Nanobody substitutions against an RNase III domain-containing protein

The target, an RNase III domain-containing protein from Candidatus Marsarchaeota group 2: MSAKPIFLDKKYTVVGDAVLNAAATLSTVAVGHPKSIRVKNRVLSQAFKRLDIAKPPHHDSHVLAEMYEGLVGFAYLDLGISFESLTSNLLEQIKNGHKEEEVYTEFLKTLFEEVKRKV

The starting binder, a nanobody of 119 residues: EVQLVESGGGVVQPGGSLRLSCAASGFTLSNYISYWYRQAAGIERELIASITRRGRTNYVDSVKGRFTISRDNSENTMYLQMNSLRAEDTGLYYCAAQLIRKLGEKPYWGQGTLVTVSS

In silico complex, binder last:
């Protein structure tokens, strides 16, 4: 039997990776400095560590970053949380003056509260 | 003890129908996100359908319109109604259940029920 968390299912992690990086890239256009963004695994893994959710018993930064992406993918695919909503969340964290690591931490915390309401 | 048990698999001709059951014991299934997976020989297990605690359903494109996931809370059982079956639907079908606050942990899994679609 598969022992891995459902968030690590490729359906969610692949889509979450694409959606998150697209939202991040779009946010650079919105603030006047357009560039392609691929959010670093270290940023995602640190943000996921701070989330109040059970973590896999043996995890490294790659697994935690995939869990981050998996949560984004689950929210998008299964709960219908739109790309516009994800982008608005991210832009709000940027406008609040957060540094990069805090931006993705607060993005994830806000998203997880919405996930808990909708699931 | 927590347990999920699938049943209803069998041999069916193309175009036929089967209804799979996933009976839960030791926990209340309606408090969980519930899933159906399938596994064909030599291929990784594929998520095909989900139902959330609130009853929102999602399907992969290959089964959309043909398969229906549902849950009967009084029987603590979820179902997969499979219509218009095709040879490529052949495989082991597994149910899984995941609590939202434990999405970083492995889900509960059943042992699987075999579906064979052949003429």
């Amino acid at each position: 039997m598969s022992a891995k968390p459902i968030f690590l299912d490729k359906k969610y992690t692949v889509v979450g990776d694409a959606v998150l990086n697209a939202a991040a890239t779009l946010s650079t256009v919105a603030v006047g400095h357009p560039k392609s963004i691929r959010v670093k695994n270290r940023v995602l893994s640190q943000a996921f560590k701070r989330l109040d959710i059970a973590k896999p018993p043996h995890h490294d930064s790659h697994v935690l970053a995939e869990m981050y992406e998996g949560l984004v993918g689950f929210a998008y695919l299964d709960l219908g949380i739109s790309f516009e909503s994800l982008t608005s969340n991210l832009l709000e964290q940027i406008k609040n003056g957060h540094k990069e690591e805090e931006v993705y931490t607060e993005f994830l915390k806000t998203l997880f509260e919405e996930v808990k309401r909708k699931v | 003890e927590v347990q999920l048990v699938e049943s209803g698999g069998g041999v069916v001709q193309p175009g036929g129908s089967l209804r799979l059951s996933c009976a839960a014991s030791g926990f209340t299934l309606s408090n969980y996100i519930s899933y159906w997976y399938r596994q064909a020989a030599g291929i990784e297990r594929e998520l095909i359908a989900s139902i959330t605690r609130r009853g929102r359903t999602n399907y992969v494109d290959s089964v959309k319109g043909r398969f229906t996931i549902s849950r009967d809370n009084s029987e603590n059982t979820m179902y997969l109604q499979m219509n218009s079956l095709r040879a490529e639907d052949t495989g082991l079908y597994y149910c899984a259940a995941q609590l939202i606050r434990k999405l970083g942990e492995k889900p509960y899994w059943g042992q699987g029920t075999l579906v064979t679609v052949s003429s």

The site brings together the target's N-terminal stretch from M1 to Y12, a loop around I53 and A54, helical residues including F74 and D78, and the C-terminal end through V119. Much of this surface is hydrophobic, and the nanobody meets it with its framework as well as all three CDR loops. Numbering is sequential along each chain and follows no antibody scheme. All structures and effects described here are computed predictions, judged at the interface, and none is measured.

1. The first mutant carries L103->P and E105->S in CDR3, and the predicted effect is positive. Proline keeps leucine's contacts with target F7 and I53 and adds M67, while S105 only grazes target P5 and A54, where glutamate rested against A54. Binder I100 gains target F74 and binder K102 gains target A54, although binder G104 loses its backbone hydrogen bond to A54. This comparison alone cannot divide the credit. Both substitutions are carried forward.

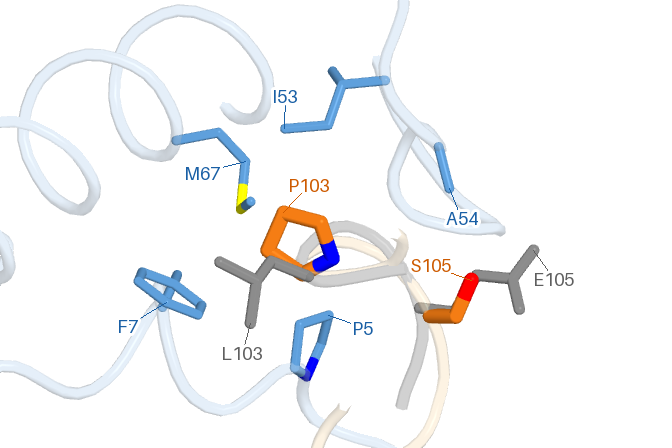
L103->P and E105->S near target F7, I53, A54 and M67, with old side chains in gray, new ones in orange and target residues in blue. Only one of the repeated predictions is pictured each time, with dashes for its possible hydrogen bonds; the discussion ignores those that don't recur across predictions.

2. Restoring leucine with P103->L, while keeping S105, is predicted to weaken binding. Leucine reaches only target F7, giving up I53 and M67. Binder I100 also loses target F7 and F74, and binder Y94 loses target M1. This isolates a benefit of proline, whose ring may hold CDR3 in a shape that fits the hydrophobic patch. P103 stays.

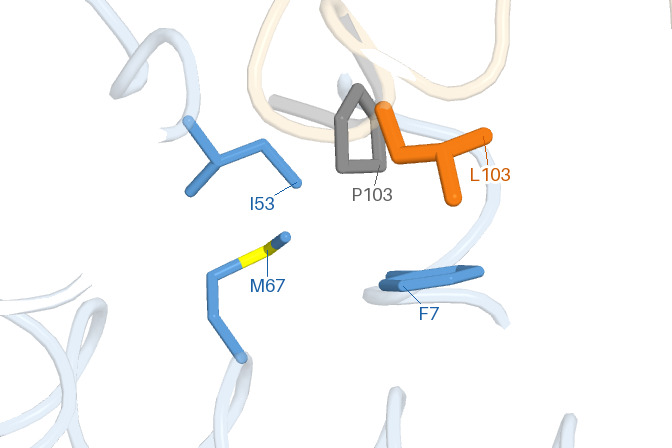
P103->L beside target F7, I53 and M67.

3. R56->N in CDR2, together with I100->V in CDR3, is predicted to improve binding. N56 gives up arginine's hydrogen bond to the target D78 backbone and its contact with L79, and merely brushes target K118. Isoleucine touched target F7, F74, V115 and V119, but valine keeps only V119. The gains lie elsewhere: binder Q98 hydrogen-bonds to the backbone of target I6, binder P103 reaches target F112, and binder G104 recovers its bond to target A54. Smaller side chains may let CDR3 settle differently. Both are kept.

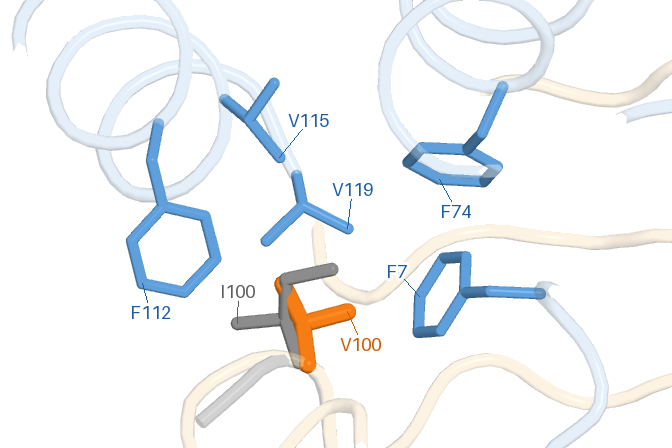
I100->V among target F7, F74, F112, V115 and V119.

4. With R54->Y in CDR2 and Q98->F in CDR3, the modelled interaction gets much weaker. In the best design so far, R54 hydrogen-bonds to the backbone of target R117 and lies along K118 and V119, while Q98 bonds to the backbone of target I6 and touches F7. Phenylalanine cannot make glutamine's hydrogen bond, a plausible cost, but the mutant has no reliable bound structure to confirm it. Neither substitution is kept.

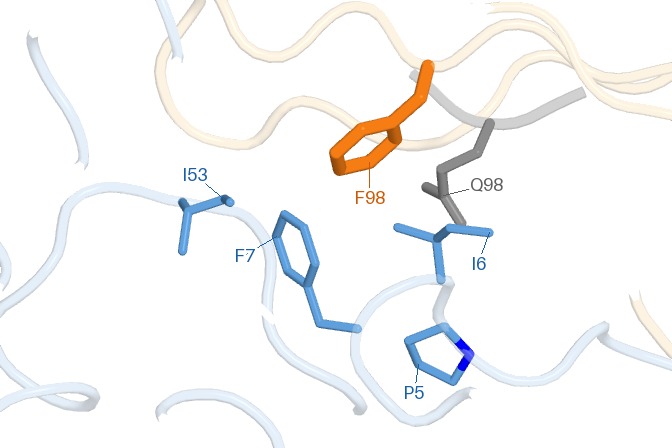
Q98->F next to target P5, I6, F7 and I53.

5. T52->I and N58->K, both in CDR2, are predicted to impair binding severely. T52 sits against target V119, and N58 lies against target D78 and hydrogen-bonds to its backbone. Lysine might seem a good partner for aspartate, but its long chain may be unable to reproduce that close backbone bond; isoleucine could also crowd its neighbours. The mutant's placement is uncertain, and the pair is dropped.

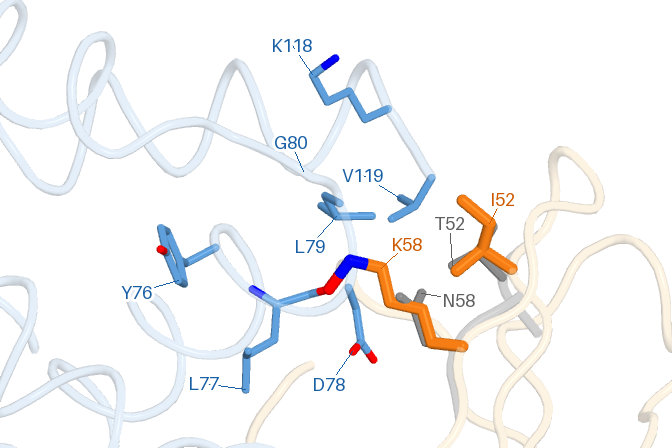
T52->I and N58->K with target L77, D78, L79, K118 and V119.

6. For G104->E alone in CDR3, the predicted effect is strongly negative. Glycine makes a backbone-to-backbone hydrogen bond with target A54, and with glutamate no dependable binding arrangement emerges. Glycine can adopt backbone angles that are costly for other residues, and the loop probably needs that freedom to pair with the target's main chain. G104 is retained.

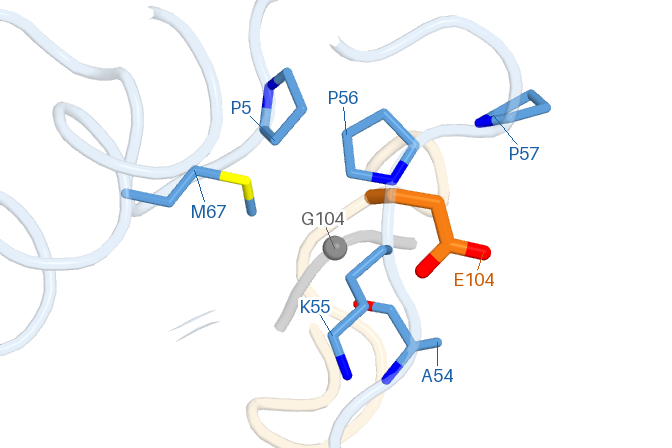
G104->E beside target A54, K55, P56 and P57.

7. Combining I33->F in CDR1 with P107->S in CDR3 is predicted to diminish binding greatly. I33 nestles among target F7, F74 and V119, and P107 lies along target K4, P5 and I6. Phenylalanine may be too large for the first spot, while serine removes a rigid, nonpolar ring from the second. The mutant cannot be positioned with confidence, so either could be responsible. Both are set aside.

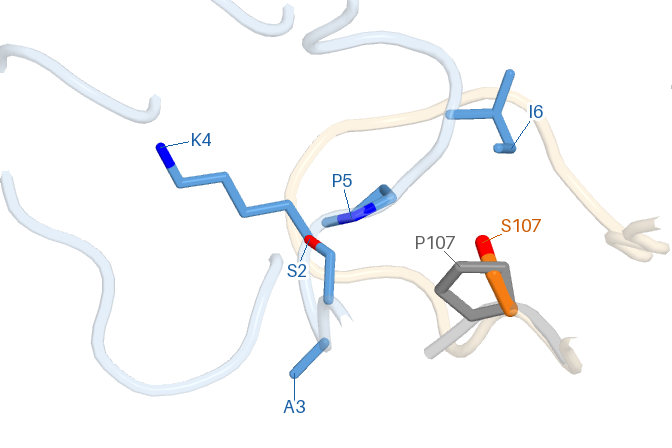
P107->S, laid onto the earlier design's pose, near target K4, P5 and I6.

8. K106->P in CDR3 is predicted to strengthen binding. Proline touches target A3 just as lysine did, and binder P107 loses its contact with target P5, so the contacts do not explain the gain. One possibility is that adjacent prolines stiffen the loop and lower the cost of ordering it against the target. This mutant becomes the best design so far.

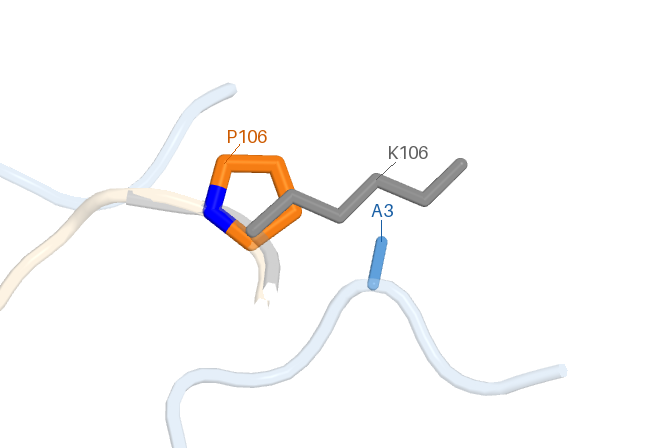
K106->P next to target A3.

9. The next mutant pairs Y35->L in CDR1 with V100->F in CDR3, and the modelled interaction gets far weaker. Y35 spans target I6 and Y12, and V100 touches target V119. Leucine lacks tyrosine's reach, and phenylalanine adds bulk where the loop meets the target's C-terminal end. With no trustworthy complex to inspect, these remain possible causes. Y35 and V100 stay.

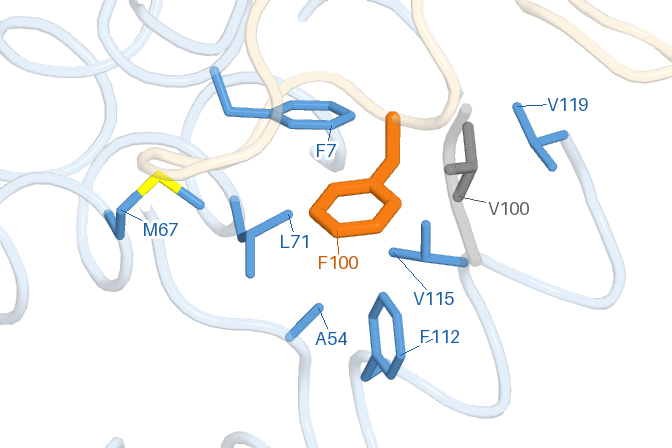
V100->F, overlaid on the earlier design's pose, among target F7, F112, V115 and V119.

10. R54->T and N58->D in CDR2 are predicted to weaken binding sharply. In the best design so far, R54 rests on target K118 and V119, while N58 touches target D78 and now hydrogen-bonds to the backbone of target L77. Aspartate lacks asparagine's donor group and would put a negative charge beside D78, and threonine is much shorter than arginine. Either may matter, but the bound geometry is unresolved. The pair is rejected.

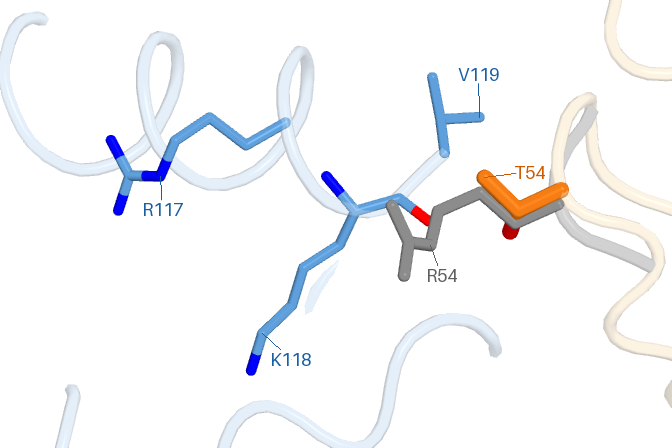
R54->T, laid onto the earlier design's pose, with target R117, K118 and V119.

11. P103->W and G104->Y put aromatic rings into CDR3, and the predicted effect is strongly negative. Tryptophan keeps target F7 and I53 and trades F112 for F48, M67, L71 and F74. Tyrosine spreads over target F48, A54, K55, P56 and M67, but glycine's backbone hydrogen bond is gone. Binder Q98 and W109 also lose packing against target I6, and binder P107 loses target K4. The added bulk seems to win local contacts at the expense of the wider fit. Neither substitution goes forward.

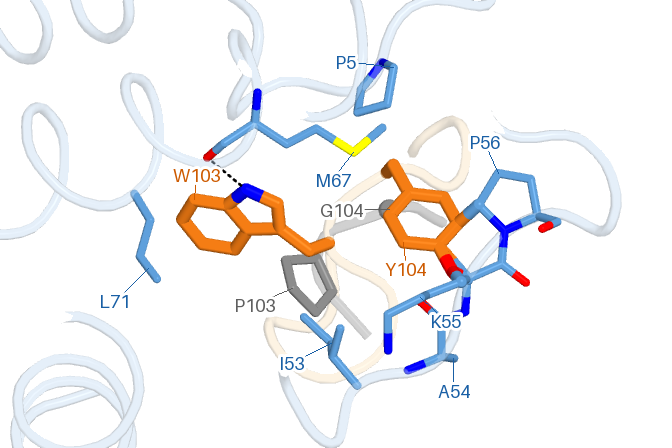
P103->W and G104->Y among target I53, A54, K55, P56, M67 and L71.

12. Y35->K in CDR1 with R53->G in CDR2 is predicted to impair binding greatly. Y35 covers target I6 and Y12, and R53 leans on target V119; where the mutant would sit is unclear. Lysine puts a charge in place of an aromatic ring, while glycine removes a side chain and may loosen CDR2. The best design so far is unchanged.

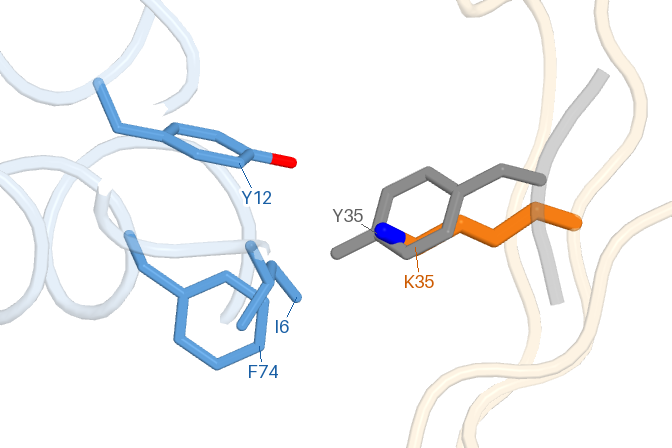
Y35->K near target I6, Y12 and F74.

13. With P107->T alone in CDR3, the modelled interaction gets much weaker. Proline lies against target K4 and I6, whereas the threonine mutant finds no convincing position on the target. This time the loss belongs to position 107, suggesting that serine could also have contributed in mutant 7. Both small polar residues lack the ring that probably supplies packing and backbone restraint. P107 stays.

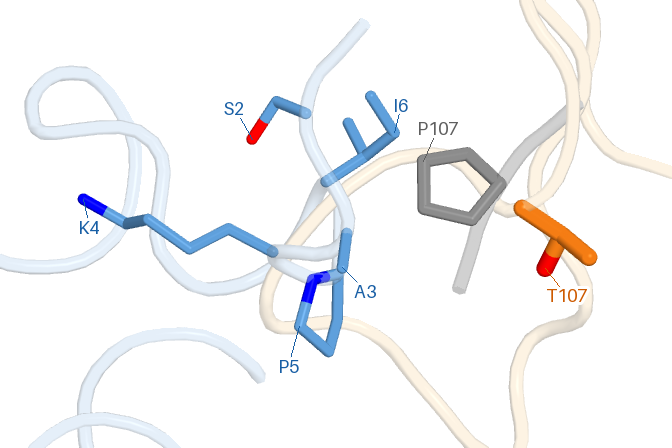
P107->T, overlaid on the earlier design's pose, along target S2 to I6.

14. The charge reversal R101->E in CDR3 is predicted to boost binding. Arginine places a positive charge close to target K116, itself positive. Glutamate makes only glancing contact with target F112 and K116, so relief of repulsion is a likelier explanation than a firm salt bridge. Charges act over a distance and can matter without close packing. E101 is carried forward.

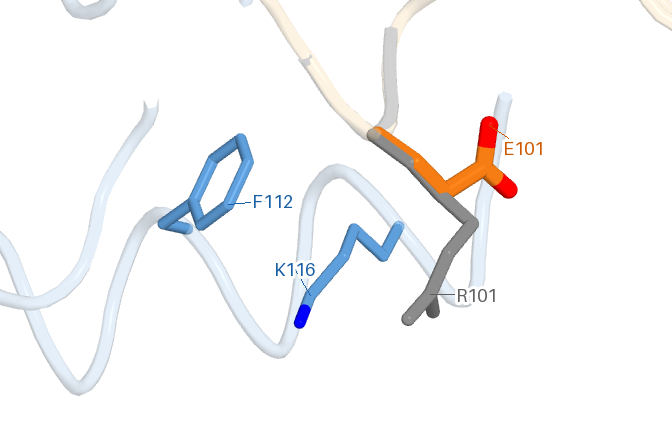
R101->E beside target F112 and K116.

15. P103->M in CDR3 is predicted to diminish binding substantially. Methionine keeps target F7 but exchanges I53 and F112 for I6 and F74. Binder E101 gains a backbone hydrogen bond to target A54, suggesting a shifted loop. Farther off, binder I33 loses target F7, binder Y35 loses target Y12, and binder Y37 loses its hydrogen bond to target D9. As with leucine, hydrophobicity seems unable to replace proline's shape, and P103 is retained.

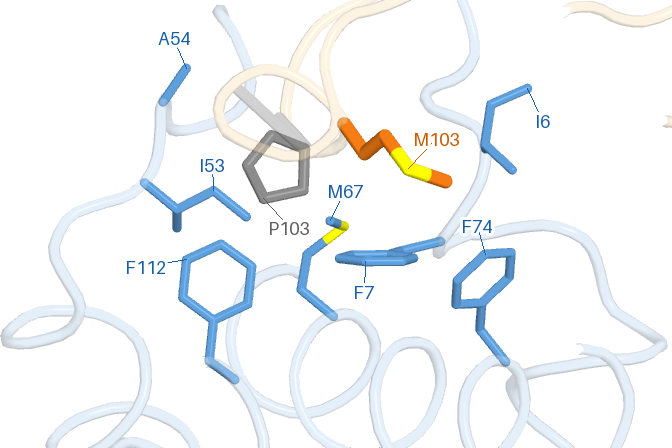
P103->M among target I6, F7, I53, F74 and F112.

16. For R53->V in CDR2 with E101->Y in CDR3, the predicted effect is large and negative. Valine shortens the side chain that reaches target V119, and tyrosine replaces the negative charge near target K116 with a bulky ring. The mutant's structure is too uncertain to show new contacts, and the two effects cannot be separated. Neither substitution is adopted.

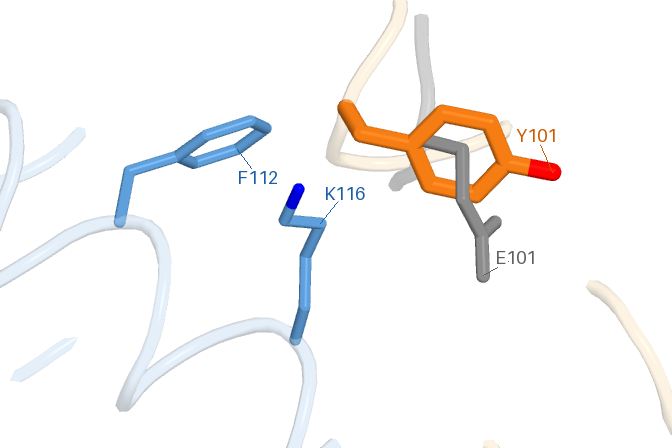
E101->Y, laid onto the earlier design's pose, near target F112 and K116.

17. S50->A and R53->W in CDR2 are predicted to weaken binding greatly. Alanine lacks the hydroxyl through which S50 hydrogen-bonds to target D78, and tryptophan puts a rigid ring where flexible arginine meets target V119. A lost bond and crowding are both reasonable guesses, though no well-defined complex is available to check them. Both substitutions are discarded.

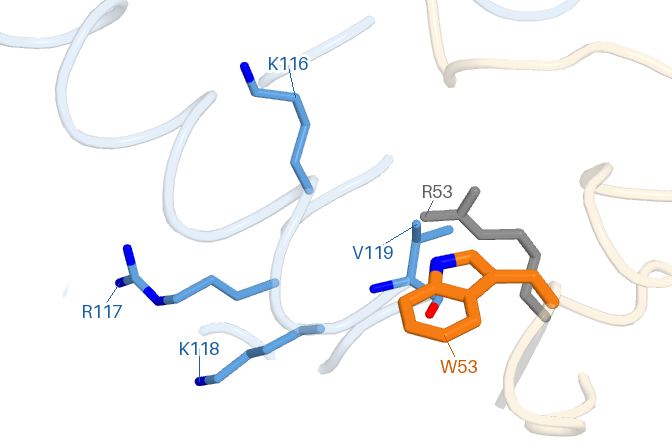
R53->W, overlaid on the earlier design's pose, with target K116 to V119.

18. With Y35->R in CDR1 and R53->I in CDR2, the modelled interaction gets far weaker. R35 keeps target I6 and forms a salt bridge with target D9, but gives up tyrosine's packing and hydrogen bond with target Y12. Binder I53 still touches target V119. Nearby, binder I33 trades target F7 for I6, binder Y37 loses target I6, and binder L47 loses target D9. The new salt bridge apparently cannot offset the other changes, and the pair is not kept.

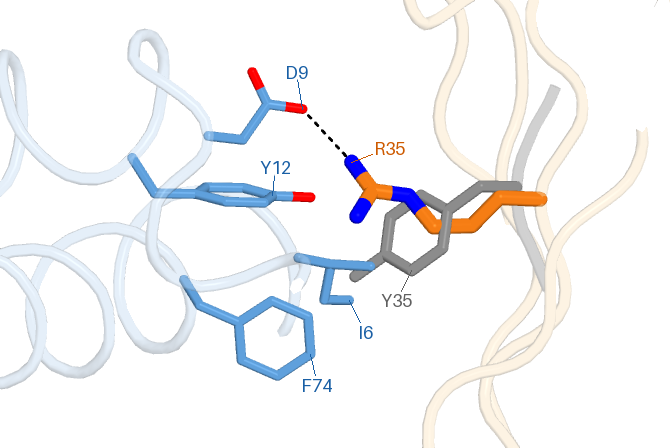
Y35->R among target I6, D9, Y12 and F74.

The best design overall is mutant 14, which carries R56->N, I100->V, R101->E, L103->P, E105->S and K106->P. It is predicted to bind far more strongly than the start, and its interface is modelled with confidence.

Its sequence: EVQLVESGGGVVQPGGSLRLSCAASGFTLSNYISYWYRQAAGIERELIASITRRGNTNYVDSVKGRFTISRDNSENTMYLQMNSLRAEDTGLYYCAAQLVEKPGSPPYWGQGTLVTVSS

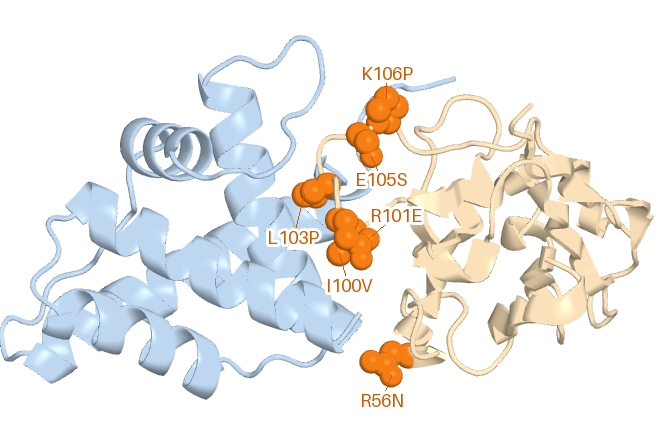
The whole final complex, with the target in pale blue, the binder in pale orange and side chains that differ from the start as orange spheres.

Against this target, the predictions favor a CDR3 with a particular backbone shape. Single substitutions give the clearest support: proline at binder position 103 against target F7, I53 and F112, glycine at 104 for backbone pairing with target A54, and prolines at 106 and 107 along the target's N-terminus. At binder position 101, near target K116, glutamate is preferred to arginine.

The rest of the modelled interface combines nonpolar packing with hydrogen bonds. Binder I33 meets target F7, F74 and V119, and binder T52, R53, R54 and the compact V100 also gather around V119. Among the binder's aromatics, Y35 covers target I6 and Y12, Y37 bonds to target D9, and Y94 and W109 meet target M1. Neutral polar side chains at binder S50, N58 and Q98 bond to target D78 and the backbones of L77 and I6, respectively. These positions are changed only in pairs or not at all, so their individual needs are less certain.

The predictions disfavor replacing the CDR3 prolines or G104, placing positive charge near target K116, and combinations that add bulky rings or remove existing hydrogen-bonding groups. Extra contacts or a new salt bridge are no assurance of stronger predicted binding when the surrounding fit is disturbed.